# Designing a minibinder against beta-hydroxyacyl-ACP dehydratase

Our target was beta-hydroxyacyl-ACP dehydratase, an enzyme of fatty acid synthesis. The site combined proline-containing loops, a short helical stretch and hydrophobic strands. Every structure and binding outcome you will meet here was computed, and none was measured.

The target sequence: MITVAEIKRMLPHRYPMLLVDRVTELVPGERASGLKAVTCNEPWYEGMPDTASEEDYHYPWTVLIESWCHVAGVLVTWDRPNPDVRSGKAMLLGGISDAEFHRPVVPGDVVEHHVRLARRVGETYVFEGESLVGKETALTIGRLTMTMRPASDLAAPPMSAPPTSAPPAAEPRVPGPSLPDPPVPDPL

The starting 65-residue binder: GIEELEKEIEEILKNDPMTPETIVKLMKLADKLLIMYSEKGFDVEMVPVFDDDNNIIMFIPRKKQ

In silico complex, binder last:
């Protein structure tokens, strides 16, 4: 059992991007599982009007994916803590394939992330797994690639350029039209 | 629509400091954009966002050209 205080010594992520409450299982080089309890007081719900619908309280899918990736981060860094990425290596998300959204995550849900290391090639890690709420699947990820890079290689791009460099791996697939149809929130 | 969200995200990235409030706003916009890209069948890549100290703080979807 790895607590949030211990996670903060392993990973650099902080509020509002501190997205894993605990790691419940860690099998080095193989898999990890973590928990995220979703409440009505999440940062994403700030300023929610009294007229808000139930769909307005769906946990953002991008945040759910980030939360899942933080468990993957623990699996990689648990024995090589990197709480200040400026002095070490950073994990870059390379790509996501076969991501499917099965049900929304809402306040009151406890999300269980299950992350498995499928292969490692040098500094590139390939993961797969899912996120569950009880017995129900909320998210499946068929392939997620991350690459460890020295922080010195990640100088900020010019203001007129995209925020960062492209993912390091030339994967045959990136997340896209294979995403399932999640419950669609109305535009703000 | 998509173009309005893309423009809004670009303006935030150019003009705003990466405070907790800005990060929350970006994630909400990124979520809407990811859903809309998925509905249109676009290929998507995930692009990292850096803070002023050059730490990666989040990833944002972008339509693959």
């Amino acid at each position: 059992m790895i607590t949030v205080a211990e996670i903060k010594r392993m990973l650099p992520h902080r509020y509002p991007m501190l997205l894993v409450d605990r790691v419940t299982e860690l099998v080095p080089g193989e898999r990890a599982s973590g928990l995220k309890a979703v409440t009505c007081n999440e940062p994403w719900y700030e300023g929610m009007p009294d007229t808000a619908s139930e769909e307005d309280y769906h946990y953002p899918w991008t945040v759910l994916i980030e939360s899942w990736c933080h468990v993957a981060g623990v699996l990689v860094t648990w024995d090589r803590p990197n709480p200040d990425v400026r002095s070490g290596k950073a994990m870059l998300l390379g790509g996501i394939s076969d991501a499917e959204f099965h049900r929304p995550v809402v306040p009151g849900d406890v999300v269980e992330h299950h992350v498995r290391l499928a292969r490692r090639v040098g500094e590139t890690y390939v993961f797969e797994g899912e996120s569950l709420v009880g017995k129900e699947t909320a998210l499946t990820i068929g392939r997620l690639t991350m690459t460890m890079r020295p922080a010195s290689d990640l100088a900020a791009p010019p203001m007129s350029a995209p925020p960062t460099s492209a993912p390091p791996a030339a994967e045959p697939r990136v997340p896209g039209p294979s995403l399932p149809d999640p419950p669609v929130p109305d535009p703000l | 629509g998509i173009e309005e969200l893309e423009k809004e995200i670009e303006e935030i990235l150019k003009n705003d400091p990466m405070t907790p409030e800005t990060i929350v706003k970006l994630m909400k916009l990124a979520d809407k954009l990811l859903i809309m890209y998925s509905e249109k069948g676009f290929d998507v890549e995930m692009v990292p966002v850096f803070d002023d100290d050059n730490n990666i703080i989040m990833f944002i979807p972008r339509k693959k050209q």

At the outset, the binder's second helix, from Pro20 to Ile35, lay across target Tyr15, Pro16, Met17, Trp44 and Pro60 through Val63. The binder's strands reached target Glu66, Leu92 and Leu93. A script chose the mutations, applying them each time to the best design so far.

## 1. Lys28Arg

Lys28Arg was expected to leave the complex essentially unchanged, and it was not kept. In the binder's second helix, lysine hydrogen-bonded to the backbone of target Trp44 and Glu46 and packed against Trp44. Arginine kept the bonds but lost the packing, suggesting that either positively charged donor could serve.

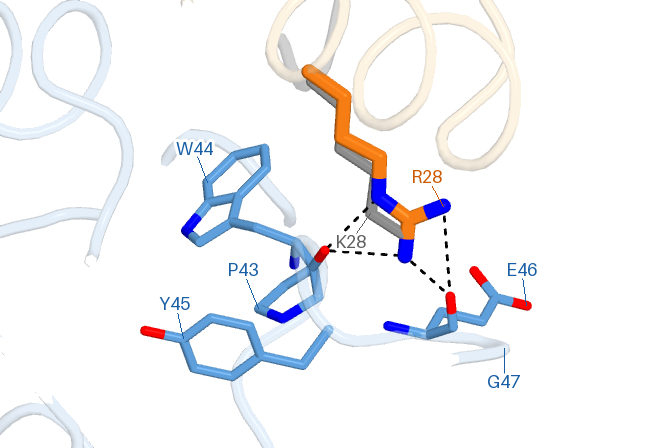
Lys28Arg near target Trp44 and Glu46, with the old side chain gray, the new one orange and target residues blue. In every panel, a dashed line is a polar contact in that particular model; the text counts only contacts that most of the models share.

## 2. Arg62Ala

Introduced into the starting design, Arg62Ala produced no net change in predicted binding and was set aside. Neither side chain, on the binder's second strand, made steady contact with the target, so there was apparently little to lose.

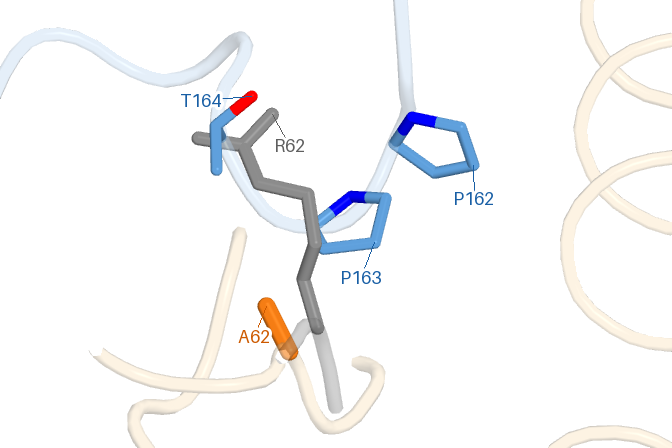
Arg62Ala with target Pro162, Pro163 and Thr164.

## 3. Phe50Tyr and Asp53Glu

With Phe50Tyr and Asp53Glu, the modelled grip was far tighter, and this candidate became the best design so far. On the binder's first strand, Phe50 had packed against target Leu154, whereas tyrosine met Leu92 and Pro158. In the following loop, Asp53 had formed a salt bridge with target Arg86, while glutamate found no steady partner.

As the pose shifted, binder Phe59 traded target Leu92 for Cys69 and Ile96, and binder Met46 left target Leu93. Better seating of the strands may have outweighed the lost salt bridge, but we could not credit either mutation alone.

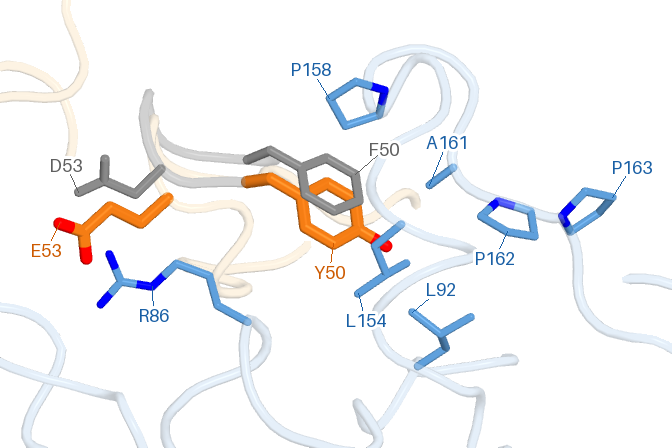
Phe50Tyr and Asp53Glu with target Arg86, Leu92, Leu154 and Pro158.

## 4. Glu39Met and Met46Val

The candidate with Glu39Met and Met46Val was predicted to underperform the best design so far by a wide margin, and we dropped it. Binder position 39, in the second helix, had no steady contact before or after. On the first strand, Val46 gained packing against target Leu93, and binder Asp31 gained a hydrogen bond to the backbone of target Thr62. However, binder Phe59 lost target Cys69 and Ile96, which may have cost more. The two mutations' effects could not be separated.

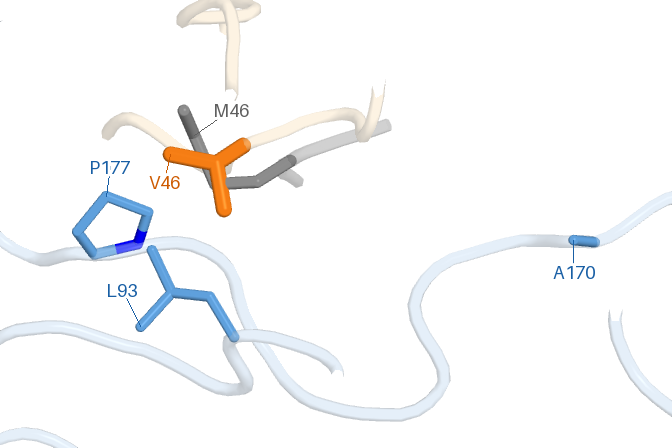
Met46Val with target Leu93, Ala170 and Pro177.

## 5. Ala30Asn

Our model estimated that Ala30Asn diminished binding, so alanine stayed. Both residues packed against target Thr62 from the binder's second helix, leaving the loss unexplained by contacts. Asparagine is larger, more polar and less comfortable in a helix, and any of these could have mattered.

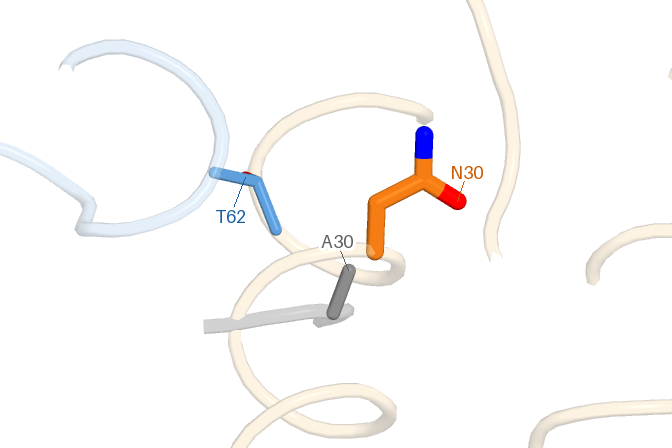
Ala30Asn beside target Thr62.

## 6. Met46Phe

For Met46Phe, the computed outcome was flat against the best design so far, and methionine remained. Binder Met46 had no steady partner, while phenylalanine reached target Leu93 and Ile96. Binder Asn55 also picked up target Arg86. Notice that these added contacts brought no predicted advantage.

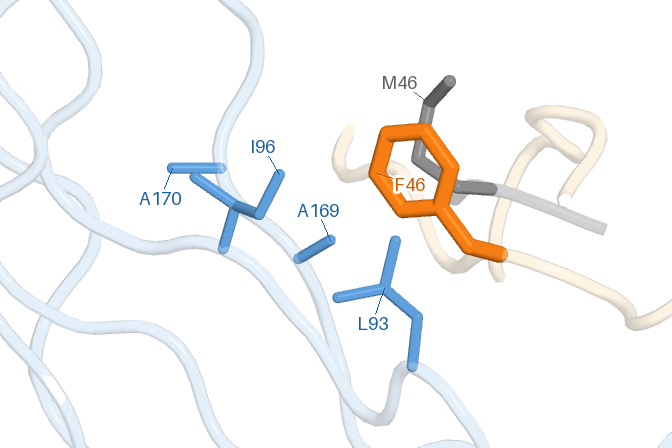
Met46Phe with target Leu93 and Ile96.

## 7. Asp31Asn

Asp31Asn was expected to strengthen the complex, and it joined the best design so far. From the binder's second helix, aspartate had packed against target Pro60 and hydrogen-bonded to the backbone of Trp61. Asparagine kept both and added packing against Thr62. A neutral amide is generally cheaper to bury than a carboxylate, which plausibly suited this close approach to the target's backbone.

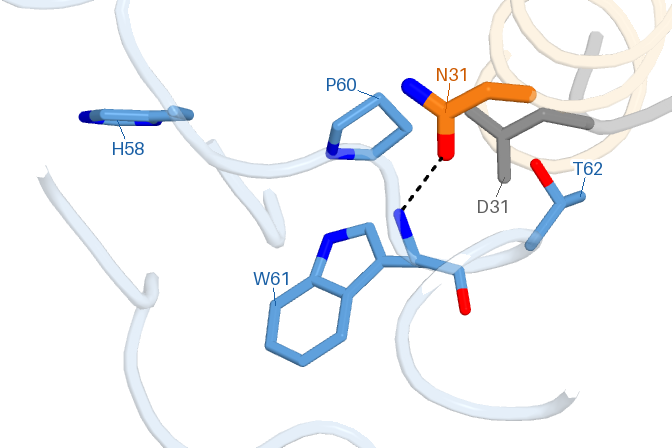
Asp31Asn with target Pro60, Trp61 and Thr62.

## 8. Asp43Pro

Added to the best design so far, Asp43Pro produced no net change in modelled binding and was not adopted. This binder loop position had no steady target contact with either residue. Binder Lys28 lost its hydrogen bond to the backbone of target Trp44, apparently at little cost.

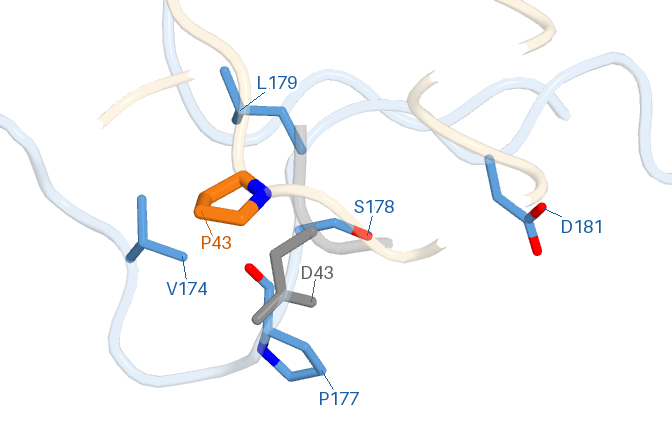
Asp43Pro with target Pro177, Ser178 and Leu179.

## 9. Met58Arg

The Met58Arg candidate's predicted grip was far looser than before, and we discarded it. On the binder's second strand, methionine had only grazed target Glu66. You might have anticipated a salt bridge from arginine, but the binder adopted a different pose, with Arg58 against target Trp44. The original arrangement may have had no room for a bulky charged group here.

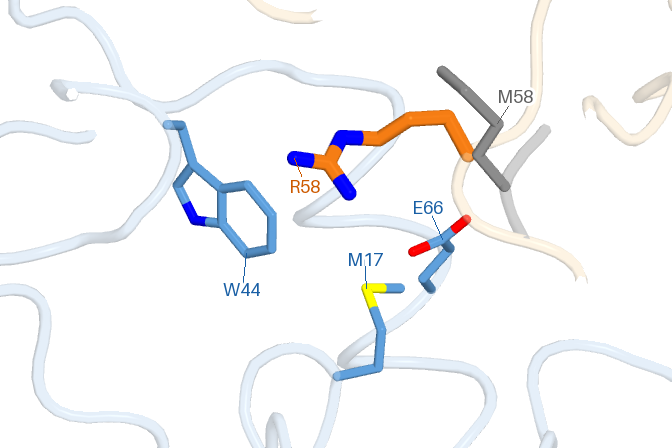
Met58Arg with target Met17, Trp44 and Glu66.

## 10. Val24Trp and Met58Lys

With Val24Trp and Met58Lys, computed binding fell far below that of the best design so far, and neither was kept. Binder Val24, in the second helix, had nestled against target Pro16, Pro43 and Trp44. In a different pose, tryptophan lay against target Met48, Pro49 and Asp56, while binder Lys58 had no steady partner. Tryptophan may have been too large, but another positive charge at position 58 was an equally plausible cause.

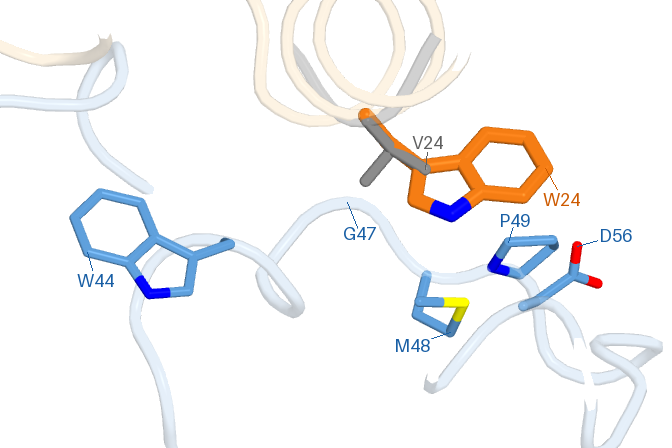
Val24Trp with target Trp44, Met48, Pro49 and Asp56, the old binder laid onto the new pose.

## 11. Ile23Gln

Our model estimated that Ile23Gln did not appreciably change binding, so isoleucine stayed. From the binder's second helix, it had packed against target Pro16 and Met17, whereas glutamine retained only Pro16. Binder Asn54 also lost target Leu154. Position 23 therefore seemed to tolerate a polar side chain.

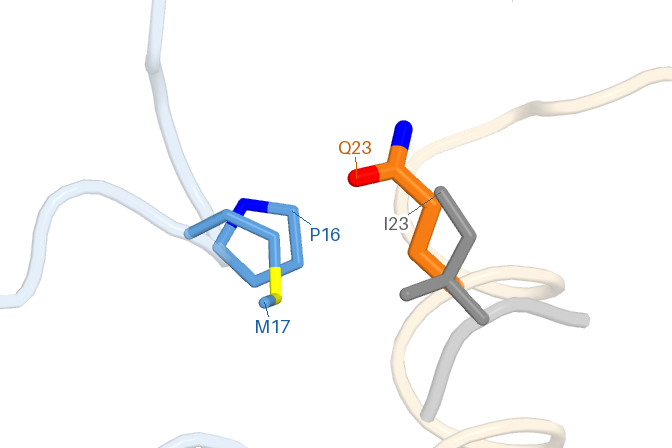
Ile23Gln with target Pro16 and Met17.

## 12. Gly41Tyr and Val44Met

For Gly41Tyr with Val44Met, the computed outcome was strongly negative for binding, and the pair was dropped. Neither binder position, in a loop and the first strand respectively, made steady target contact before or after. Binder Asn54 lost target Leu154, but that had been harmless in the previous candidate, so contacts did not explain the result. Replacing a flexible glycine or a strand-favoring valine may have strained the binder's own fold.

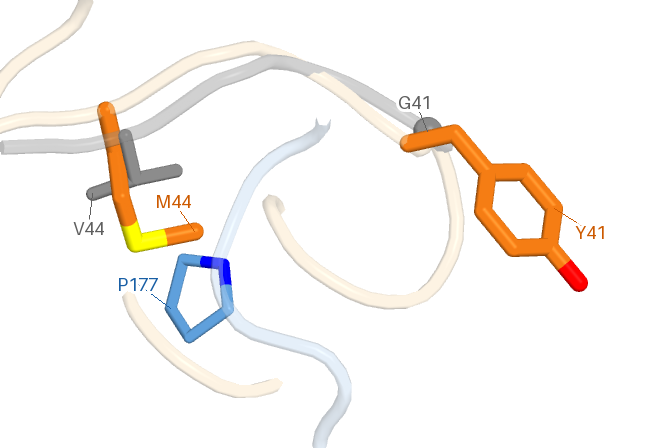
Val44Met and Gly41Tyr with target Pro177, the old binder laid onto the new pose.

## 13. Pro20His and Tyr50His

Pro20His with Tyr50His was expected to weaken the complex greatly, and we kept neither. Binder Pro20 had rested on target Tyr15, while histidine met Glu46. Binder Tyr50 had by now been packing against target Leu92 and hydrogen-bonding to the backbone of Leu93, while histidine met only Ala156.

Binder Ile23 and Val24 also left target Pro16. New contacts elsewhere, such as binder Ile35 with target Phe101, evidently did not compensate. Both helix and strand were disturbed, so neither mutation could be singled out.

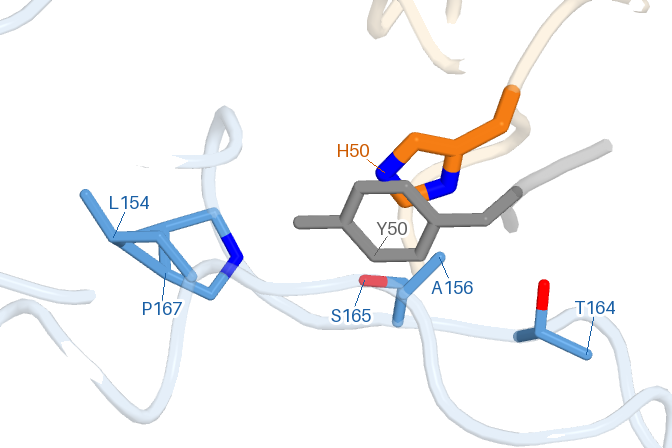
Tyr50His with target Leu154 and Ala156, the old binder laid onto the new pose.

## 14. Phe59His

Introduced into the best design so far, Phe59His produced a gain in predicted binding and was carried forward. On the binder's second strand, phenylalanine had hydrogen-bonded through its backbone to target Glu66 and packed against Glu66, Cys69, Leu93 and Ile96. Histidine gave up Cys69 and Ile96 but kept the rest and added a side-chain hydrogen bond to Glu66. Binder Ile56 also regained target Leu92. A ring that could both pack and donate a hydrogen bond probably suited this partly acidic surface better.

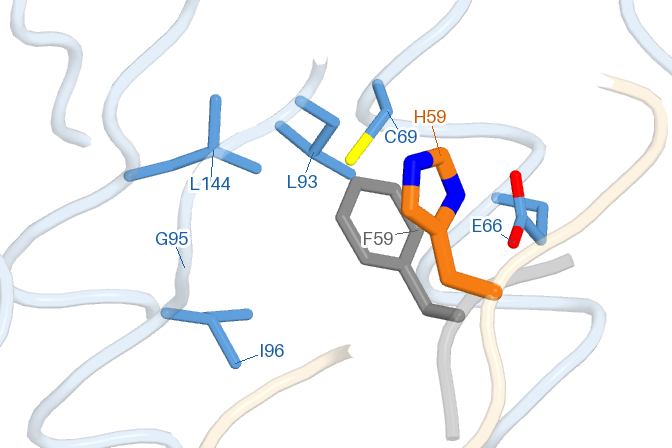
Phe59His with target Glu66, Cys69, Leu93 and Ile96.

## 15. Leu13Ile

The Leu13Ile candidate's modelled grip was no tighter or looser than before, so leucine remained. In the binder's first helix, leucine had no steady target contact, and isoleucine merely brushed target Thr164. That fitted a conservative swap away from the main interface.

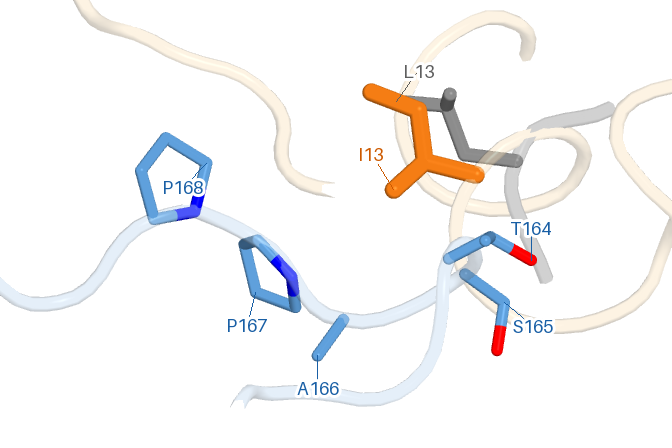
Leu13Ile with target Thr164, Ser165 and Ala166.

## 16. Asp43Pro

Tried again, now alongside His59, Asp43Pro gave predicted binding that paralleled the best design so far, and it was not kept. Once more, neither residue in this binder loop had a steady target partner.

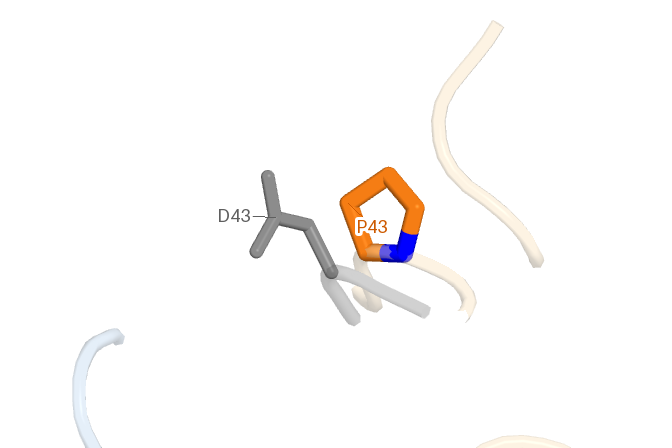
Asp43Pro, with no target residue close enough to be drawn.

## 17. Lys14Asp and Met27Ile

Our model estimated that Lys14Asp with Met27Ile diminished binding, and we set them aside. Binder position 14, in the first helix, had no steady contact either way. In the second helix, Met27 had packed against target Met17, Trp44, Thr62 and Val63, with a backbone hydrogen bond to Thr62. Isoleucine picked up target Pro60 but lost Thr62 entirely. Its shorter, branched side chain may have fitted less well, although the charge reversal could also have contributed.

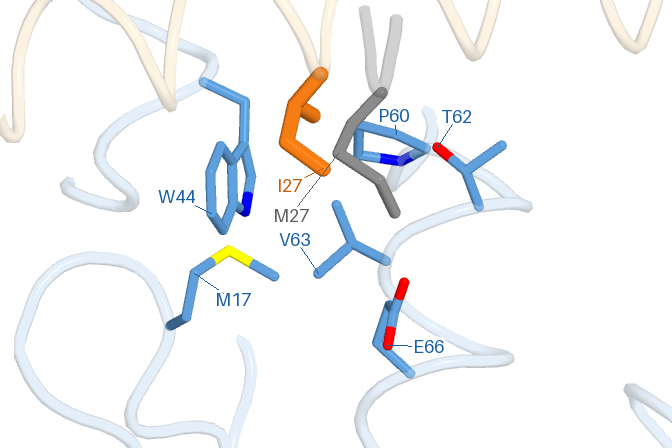
Met27Ile with target Met17, Trp44, Pro60, Thr62 and Val63.

## The best design overall

Candidate 14 emerged as the best, carrying Asp31Asn, Phe50Tyr, Asp53Glu and Phe59His. Its predicted binding was far better than the starting design's, and its interface was modelled with confidence.

Its sequence: GIEELEKEIEEILKNDPMTPETIVKLMKLANKLLIMYSEKGFDVEMVPVYDDENNIIMHIPRKKQ

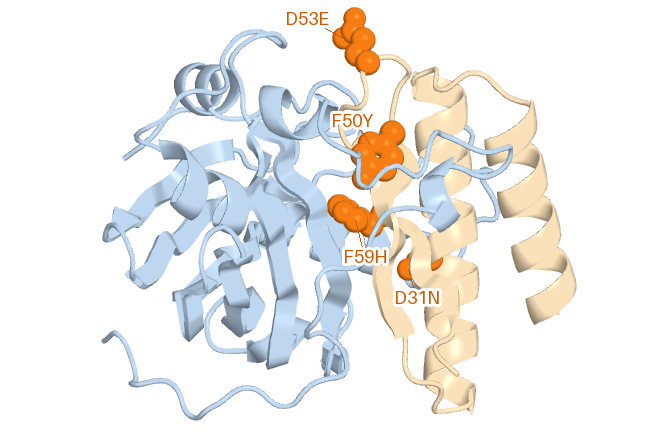
The whole final complex, with the target pale blue, the binder pale orange and side chains that differ from the start as orange spheres.

## What this target wanted from a binder

The predictions favored a largely hydrophobic helical face. Binder Pro20, Ile23, Val24 and Met27 covered the patch around target Tyr15, Pro16, Met17 and Trp44, while binder Leu34 and Ile35 met target Trp61, Thr62 and Phe101. Along that helix, alanine was preferred to asparagine at position 30, and position 23 tolerated glutamine.

The clearest single-mutation gains in predicted binding came from well-placed polar groups: a neutral amide at binder position 31 against the backbone of target Trp61, and histidine at position 59 against target Glu66. Binder Tyr50 and Ile56 packed on target Leu92, though tyrosine's benefit was seen only together with Glu53.

Above all, the predictions argued against a positive charge at binder position 58. Tryptophan at 24, isoleucine at 27, histidines at 20 and 50, and the changes at 14, 39, 41 and 44 also deserved caution, though each was tested only in a pair, as was valine at 46. Extra contacts alone did not reliably help, and the favored designs kept both helix and strands seated on the site.